# Side-chain replacements in a minibinder for acetyl-CoA synthetase

The target is acetyl-CoA synthetase from Nanoarchaeota.

Target sequence: MLKEGFELLQKYGIPIPEYWVNEIPKDPKFPLVIKADVLHKTDEKAIIKNINNFNELLESYNYLSRRFQDRDIIVQRQISGNYIEVIIGIREDPTFEKVFLIGLGGIYTELLRDYVILVPPFEMKEMEASLRRLKLSKVLFGYRGMKINLELLYDISKKLITLYENERLREIEINPLMINESNAFAVDVRLSTK

Starting binder sequence: SKLEKYVKKFAKYALENDPDKMIELIEEMFGKEIDKEGKELLKIQLEKMIPRFKKKLAKKFKEKNFEKVIEEEAKKMFQMAIKISKEFFI

Co-folded model of the target and the binder:
């Protein structure tokens, strides 16, 4: 669930947006996203984005709270600006122990399925070479002035693998991880346990 | 079946520790070539996968019908190798 996922990401030093659980922040910086903590948030219309003022926040919070009475309500900062959306994930494999997935996130994940699979452990150069095989790899590596911070992405990937191993998870996925040359934020996370 | 024949050859090459022949088999199955850089990337993954495949077989050595166990585990490895190779074809 999203609350537990954010708590784990924080524990392992993976950056997440500022967020609140089951409360309306008093003086937040906008825009905000608000979510009810359900498995299929989009299909259940459990996400409201682009909350730009307190009245919208209050209305949206009350709406989701009534509709999803027994679920946690998460308010979080909406990450704005020039970011590249990537997906990173790890899952259990009965034979190979774990497999790591990395590629283009958000709309690109669903539309193009533009990702690669690595068997951990791997070095940063191995990850980079694999990412350069993506169909839209130029999006990551300087097309029209936008690029990822490869060292930061690799560091976050290692932290996610450590988290996966220590917490004995079946799978964990960040989609999207929003990243540019300076910063990264895991704005959504899902996981399952053994 | 055609898939069964590929899986058996894949198992053979994995047991022989021959990732280059495992890659050739993938190219043959799809009728497409993987370029030099793609082969190096796939080979790195196969070199990690082969010991884990062998470890799994060692754990199951005393199971009845061990030949079928080899085929089942080799099929899993073959399917993962195919998934990994997806972006490496010319």
């Amino acid at each position: 669930m999203l609350k537990e996922g954010f708590e784990l990401l924080q524990k392992y030093g993976i950056p997440i947006p500022e967020y609140w659980v089951n409360e309306i922040p008093k003086d937040p910086k906008f825009p905000l996203v608000i979510k009810a903590d359900v498995l299929h948030k989009t299909d259940e219309k459990a996400i409201i984005k682009n909350i730009n003022n307190f009245n919208e926040l209050l209305e949206s919070y009350n709406y989701l709270s009534r509709r999803f009475q027994d679920r946690d309500i998460i308010v979080q900062r909406q990450i704005s600006g020039n970011y590249i959306e990537v997906i990173i994930g790890i899952r259990e494999d009965p034979t190979f122990e774990k497999v790591f997935l990395i590629g283009l996130g958000g709309i690109y994940t669903e539309l193009l399925r533009d990702y690669v699979i690595l068997v951990p452990p791997f070095e940063m150069k191995e990850m980079e070479a694999s990412l350069r095989r993506l169909k839209l790899s130029k999006v990551l590596f300087g097309y029209r002035g936008m690029k990822i911070n490869l060292e930061l992405l690799y560091d976050i990937s290692k932290k996610l693998i450590t988290l996966y191993e220590n917490e004995r998870l079946r799978e964990i996925e960040i989609n999207p991880l929003m990243i540019n040359e300076s910063n990264a934020f895991a704005v959504d996370v899902r996981l399952s346990t053994k | 079946s055609k898939l069964e024949k590929y899986v058996k050859k894949f198992a053979k090459y994995a047991l022989e520790n021959d990732p280059d022949k495992m890659i050739e088999l993938i190219e043959e199955m799809f009728g497409k070539e993987i370029d030099k850089e793609g082969k190096e990337l796939l080979k790195i993954q196969l070199e990690k996968m082969i010991p884990r495949f062998k470890k799994k077989l060692a754990k199951k050595f005393k199971e009845k019908n061990f030949e079928k166990v080899i085929e089942e585990e080799a099929k899993k490895m073959f399917q993962m190798a195919i998934k990994i190779s997806k972006e490496f074809f010319i």

Every structure and outcome here comes from computational prediction, and none has been measured in an experiment.

## Phe61Lys

Problem: Phe61 lies in a binder loop and makes no lasting contact with the target. What does replacing it with lysine do?

Solution: Predicted affinity rises sharply. Lys61 makes no lasting contact either, so the interface does not explain the gain, although a charged side chain may suit this loop better than an aromatic ring. This mutant becomes the parent sequence, the best design so far, on which new replacements are made and judged.

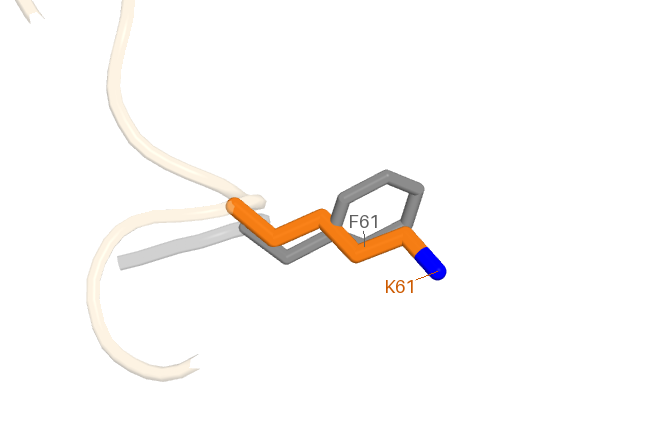
Phe61Lys has no target residue near enough to draw; close-ups show the old side chain in gray, the new one in orange and target residues in blue. Dashes in these pictures mark polar contacts in a single prediction; only those that persist from model to model count as bonds in the text.

## Lys48Met

Problem: Lys48, in binder helix 3, forms a salt bridge with target Glu126, rests against Val119 and hydrogen-bonds to the backbone of Val119 and Pro121. Can methionine take its place?

Solution: The replacement is predicted to be strongly deleterious, and no reliable bound arrangement emerges. Methionine has a similar reach but lacks the charged amino group, which probably anchors this helix to the target.

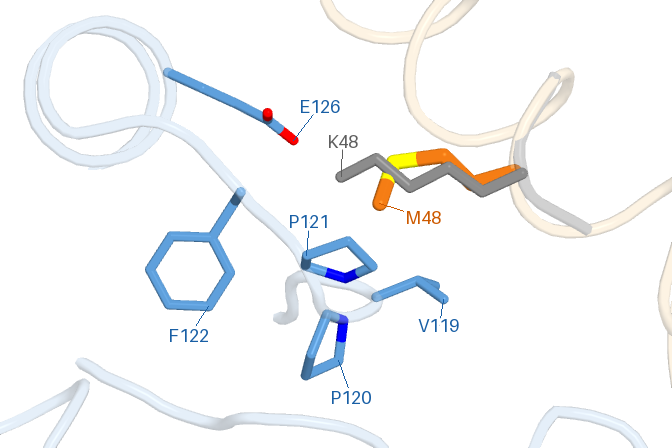
Lys48Met, overlaid on the parent's pose, beside target Val119, Pro121 and Glu126.

## Leu41Gln

Problem: Leu41, in binder helix 3, sits against target Ala129 and Arg133. How does glutamine fare here?

Solution: Predicted binding is much weaker, and the binder's placement becomes uncertain. Alanine's methyl group and arginine's hydrocarbon stem offer a nonpolar surface, which likely suits leucine better than a polar amide.

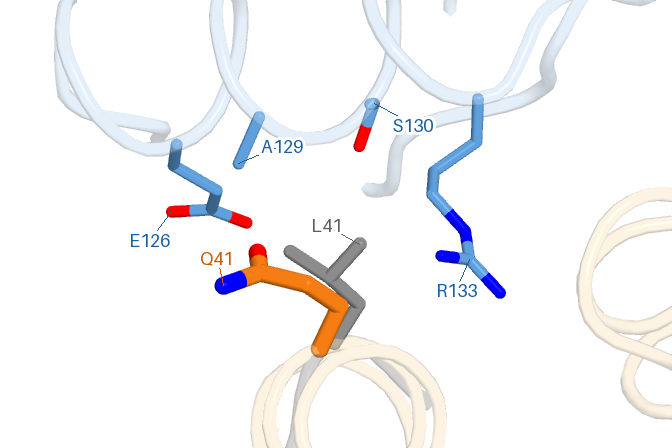
Leu41Gln with target Glu126, Ala129, Ser130 and Arg133.

## Leu41Asp and Lys86Ile

Problem: Binder Leu41, which touches target Ala129 and Arg133, becomes aspartate. Lys86 in binder helix 4, which hydrogen-bonds to the backbone of target Arg113, becomes isoleucine. What follows?

Solution: The pair is expected to reduce affinity greatly, and the complex cannot be modelled with confidence. Aspartate puts a charge at a nonpolar contact, while isoleucine's side chain cannot donate a hydrogen bond. Either or both could be responsible.

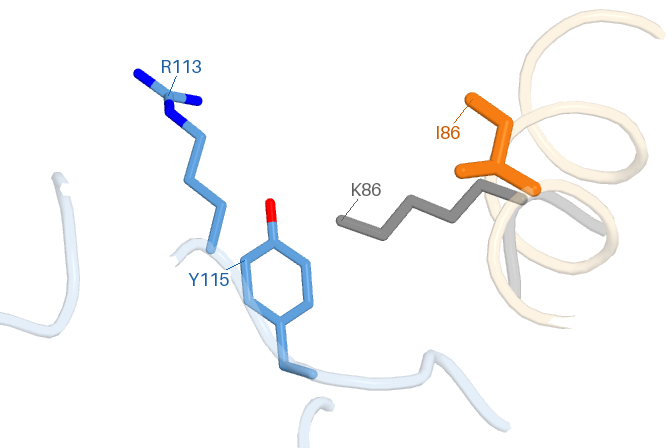
Lys86Ile, superimposed on the parent's pose, near target Arg113 and Tyr115.

## Asp35Glu and Leu41Lys

Problem: Binder loop residue Asp35 forms a salt bridge with target Arg133, and binder Leu41 leans on that arginine and on target Ala129. What happens when they become glutamate and lysine, respectively?

Solution: Predicted affinity falls steeply, leaving no dependable binding geometry. Glutamate preserves the negative charge, whereas lysine brings a positive one close to target Arg133. Lysine is thus the likelier cause, though this mutant does not separate the replacements.

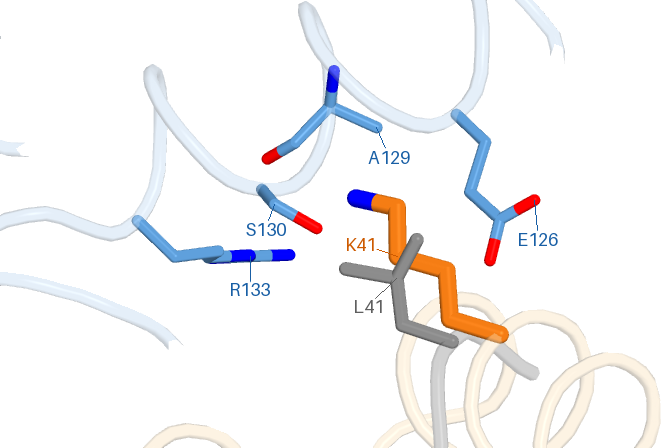
Leu41Lys with target Glu126, Ala129, Ser130 and Arg133.

## Met77Asn

Problem: Met77, in binder helix 4, lies against target Phe96. What is the effect of asparagine?

Solution: It is predicted to diminish binding. Asn77 still touches target Phe96, but a short polar amide probably covers the aromatic ring less well than a long, nonpolar methionine does.

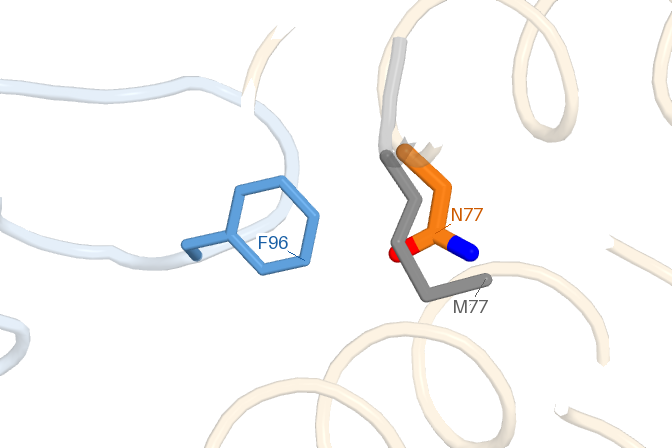
Met77Asn next to target Phe96.

## Met80His

Problem: Met80, also in binder helix 4, contacts target Phe96 and Val99. How does histidine compare?

Solution: Predicted binding is far weaker, with no trustworthy placement of the binder. A rigid, polar ring is plausibly a poor match for this hydrophobic patch in both shape and chemistry.

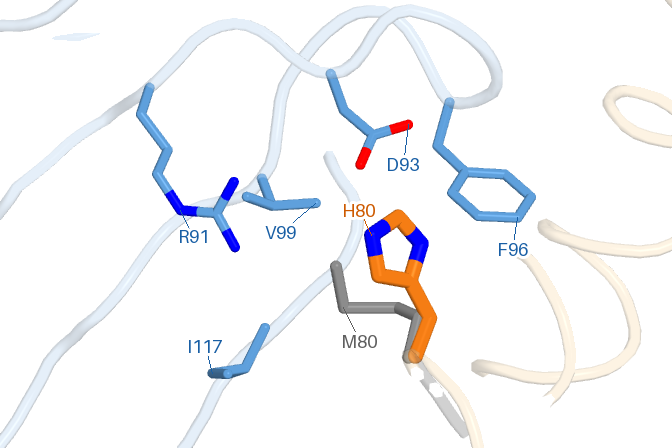
Met80His, laid over the parent's pose, among target Phe96, Val99 and Ile117.

## Gln45Phe

Problem: Gln45, in binder helix 3, touches target Leu118 and hydrogen-bonds to Glu126 and the Val119 backbone. What does phenylalanine do in its place?

Solution: A large drop in affinity is predicted, and the bound arrangement is unresolved. The phenyl ring cannot make the amide's hydrogen bonds, and its bulk may crowd the target strand.

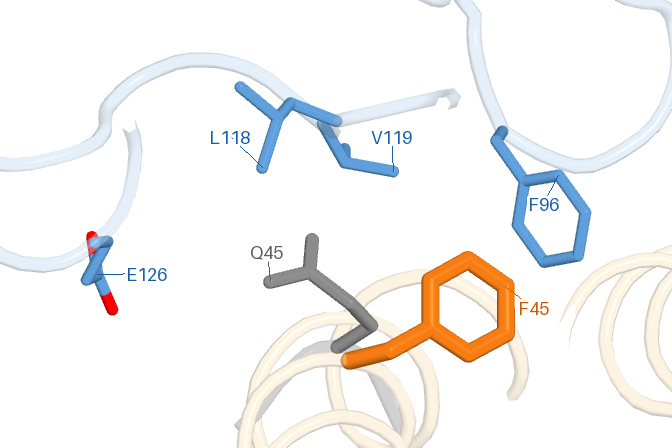
Gln45Phe with target Phe96, Leu118, Val119 and Glu126.

## Met80Phe

Problem: Binder Met80 nestles against target Phe96 and Val99. How does this hydrophobic patch respond to phenylalanine?

Solution: This replacement is predicted to be highly deleterious, and it yields no convincing complex. Together with the histidine mutant, it suggests that a flat, rigid ring fits poorly here even when it is nonpolar.

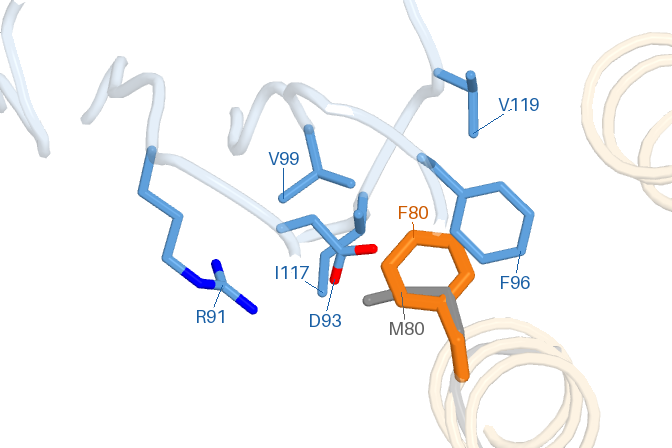
Met80Phe among target Phe96, Val99, Ile117 and Val119.

## Gly38Trp

Problem: Gly38, in binder helix 3, just grazes target Arg133. What comes of putting tryptophan there?

Solution: Tryptophan is expected to reduce affinity severely, and the binder has no well-defined position on the target. Glycine may leave room for the target helix to approach, room that a large indole would fill.

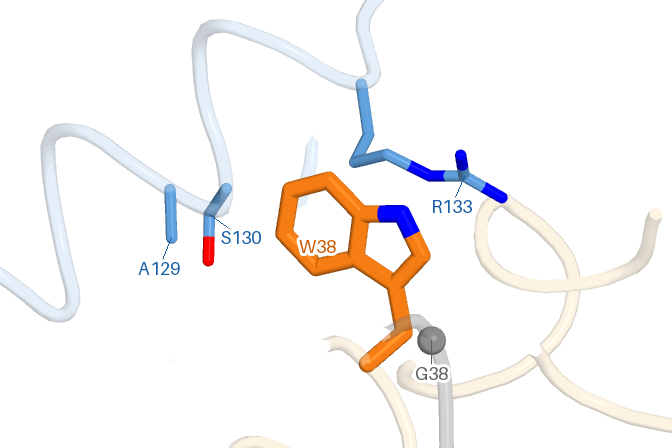
Gly38Trp beside target Ala129, Ser130 and Arg133.

## Lys76Leu

Problem: Lys76, in binder helix 4, makes glancing contact with target Thr95 and Phe96. How does leucine compare?

Solution: The replacement is predicted to be neutral. Leu76 settles against target Pro94, but this apparently peripheral contact brings no clear advantage. The parent sequence still carries Phe61Lys alone.

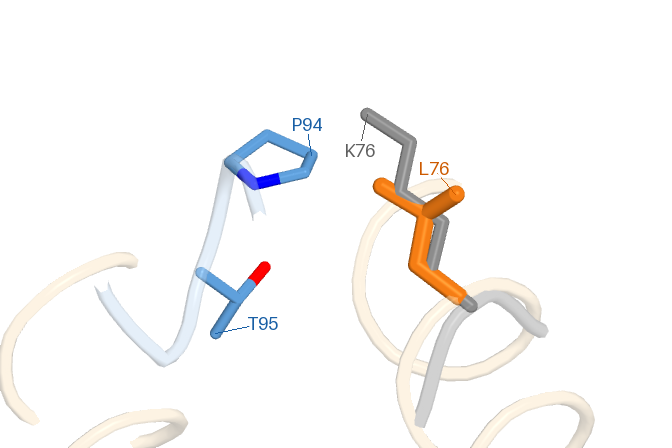
Lys76Leu near target Pro94 and Thr95.

## Leu41Tyr

Problem: Can tyrosine serve in place of binder Leu41, against target Ala129 and Arg133?

Solution: Predicted affinity falls a long way, and the docking is unreliable. Tyrosine may be too large for the site. Every mutant that loses this leucine fares badly, which suggests a need for a medium-sized aliphatic side chain.

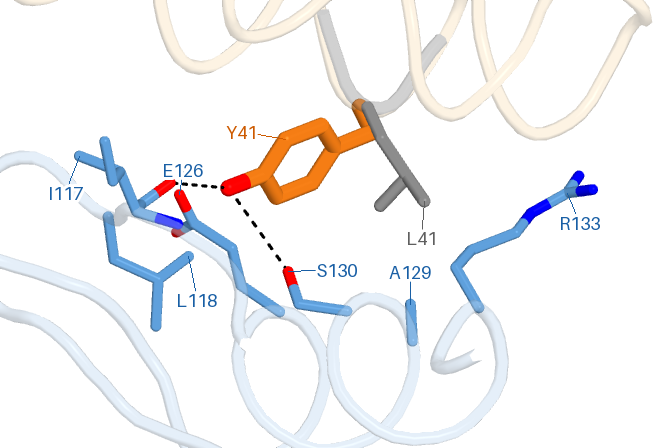
Leu41Tyr with target Leu118, Glu126, Ala129 and Arg133.

## Gln45Asn and Glu87Asn

Problem: Binder Gln45 touches target Leu118 and hydrogen-bonds to Glu126 and the Val119 backbone. Glu87, in a binder loop, contacts target Val116 and Arg133, forms a salt bridge with Lys135 and lies near the like-charged Asp114. What if both binder residues become asparagine?

Solution: Together they are predicted to boost binding, and both enter the parent sequence. Asn45 keeps the backbone hydrogen bond to target Val119 and rests against that residue, but loses the Leu118 and Glu126 contacts. Asn87 touches target Arg133 and hydrogen-bonds to its backbone, giving up Val116 and Lys135. Elsewhere, target Arg133 loses its contact with binder Leu41 and its hydrogen bond with the backbone of binder Phe88.

Relief of repulsion from target Asp114 may help, as may a closer fit at Val119, but neither replacement can be credited alone.

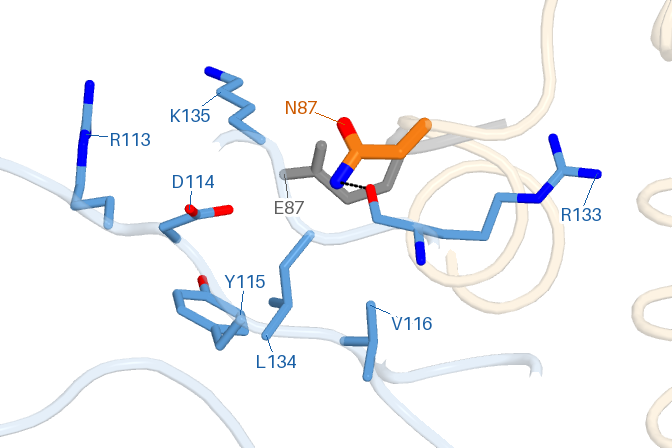
Glu87Asn with target Asp114, Val116, Arg133 and Lys135.

## Asn45Phe

Problem: Binder Asn45 now lies against target Val119 and hydrogen-bonds to its backbone. How does phenylalanine fare in this parent sequence?

Solution: Predicted binding is much weaker. Phe45 still touches target Val119, but the hydrogen bond is gone. Binder Met49 also loses contact with Val119, and binder Arg52 and Glu73 lose their hydrogen bonds to the target's Phe96 backbone and Thr95, respectively. Binder Met80 gains a contact with target Ile117. The bulky ring appears to disturb the interface well beyond its own site.

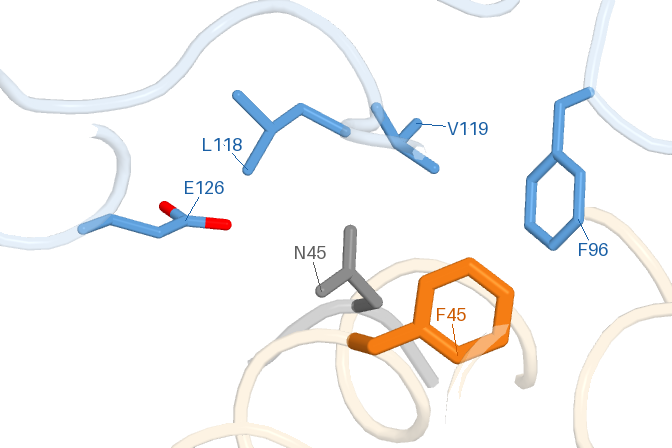
Asn45Phe with target Phe96, Leu118, Val119 and Glu126.

## Glu37Trp

Problem: Glu37, in binder helix 3, forms a salt bridge with target Arg133. What does tryptophan do here?

Solution: It is predicted to diminish binding drastically, and the binding mode is left in doubt. Tryptophan cannot form the salt bridge, but it also adds a large hydrophobic ring, which may be hard to accommodate at this polar site.

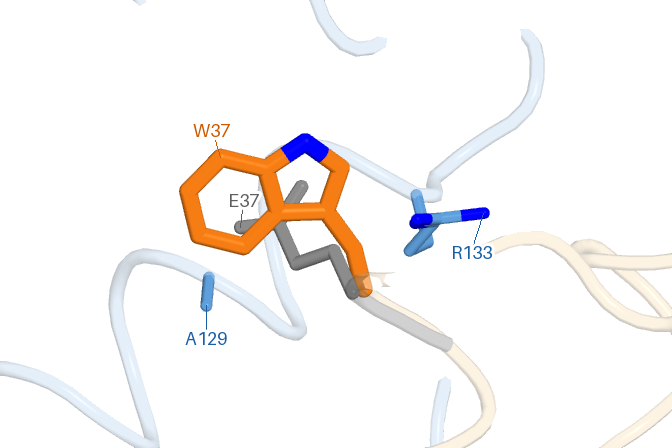
Glu37Trp, placed on the parent's pose, near target Ala129 and Arg133.

## Met80Leu

Problem: Binder Met80 meets target Phe96 and Val99. What is the effect of leucine?

Solution: Leucine is expected to enhance affinity, and it joins the parent sequence. Leu80 keeps the same partners, while binder Asn45 gains a hydrogen bond to target Glu126. Nonpolar, free of a ring and less flexible than methionine, leucine may seat the binder more snugly.

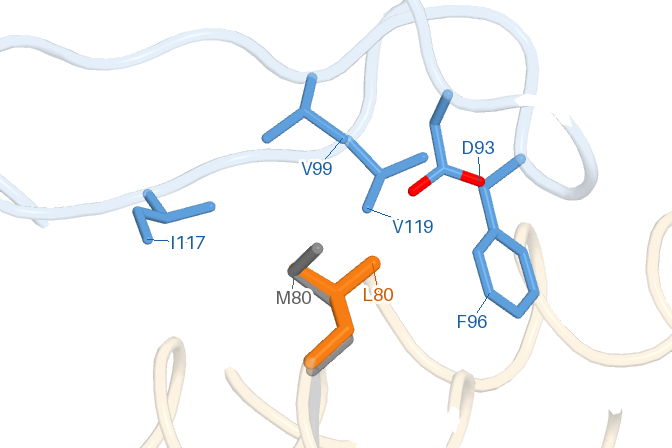
Met80Leu among target Phe96, Val99, Ile117 and Val119.

## Glu37Lys

Problem: Binder Glu37 pairs with the positive charge of target Arg133. What happens when lysine reverses the binder residue's charge?

Solution: Predicted affinity is essentially unchanged, and the parent sequence keeps glutamate. Lys37 only brushes target Arg133, so this salt bridge seems dispensable. Flexible lysine can probably turn toward solvent, which points to bulk or hydrophobicity as the trouble with tryptophan.

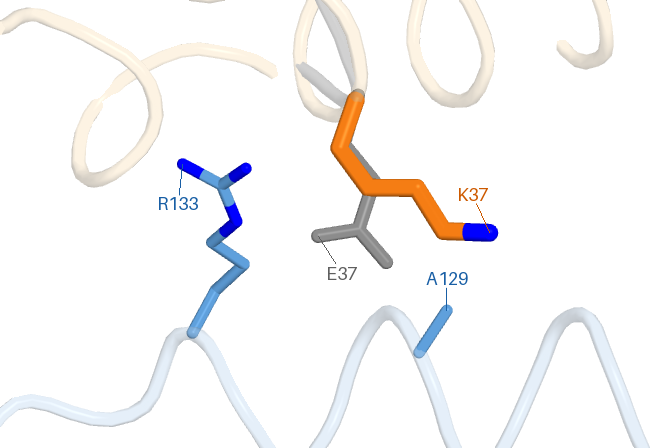
Glu37Lys near target Ala129 and Arg133.

## Asp35Tyr

Problem: Asp35, in a binder loop, makes a salt bridge with target Arg133. How does tyrosine compare?

Solution: The replacement is predicted to be deleterious and is not kept. Tyr35 lies against target Arg133, but the arginine loses its salt bridges to binder positions 35 and 37. Contact with a ring probably cannot make up for losing this charge pairing altogether.

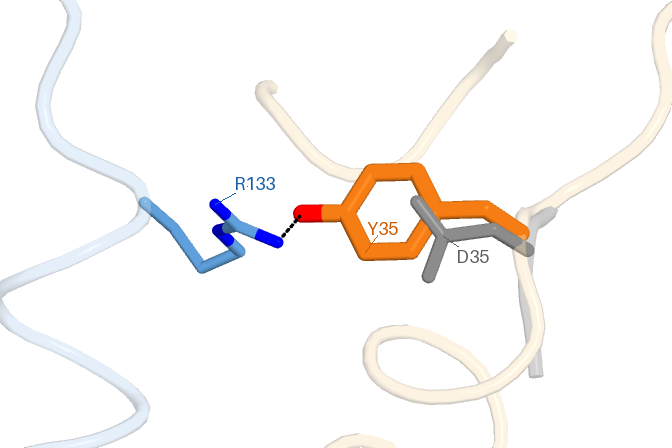
Asp35Tyr beside target Arg133.

## The best design

The best design carries Gln45Asn, Phe61Lys, Met80Leu and Glu87Asn. Its predicted binding is far stronger than that of the starting binder, and its interface is modelled with confidence.

Final binder sequence: SKLEKYVKKFAKYALENDPDKMIELIEEMFGKEIDKEGKELLKINLEKMIPRFKKKLAKKKKEKNFEKVIEEEAKKMFQLAIKISKNFFI

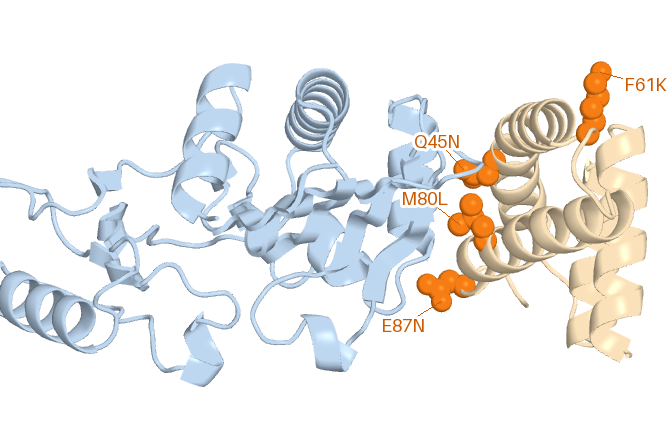
The whole final complex, with the target in pale blue, the binder in pale orange and side chains that differ from the start as orange spheres.

## What the predictions favor

Along binder helix 3, the predictions favor polar groups that reach target Glu126 and the backbone around Val119: lysine at position 48 and a small amide at 45. They also favor leucine at 41, against target Ala129, and glycine over tryptophan at 38.

The hydrophobic patch at target Phe96 and Val99 is best served by nonpolar side chains without rings, namely methionine at binder position 77 and leucine at 80. Binder Met49 and Arg52 also contact Phe96, though no mutant tests them.

Near target Arg133, an acidic residue is preferred at binder position 35, while 37 accepts either charge. Neutral asparagine at 87 is favored in combination with Asn45. Away from the interface, lysine at binder position 61 brings a large predicted gain that the contacts leave unexplained.

The changes to avoid, by these predictions, are aromatic rings at binder positions 35, 37, 38, 41, 45 and 80, polar side chains at 41 and 77, and loss of the amino group at 48.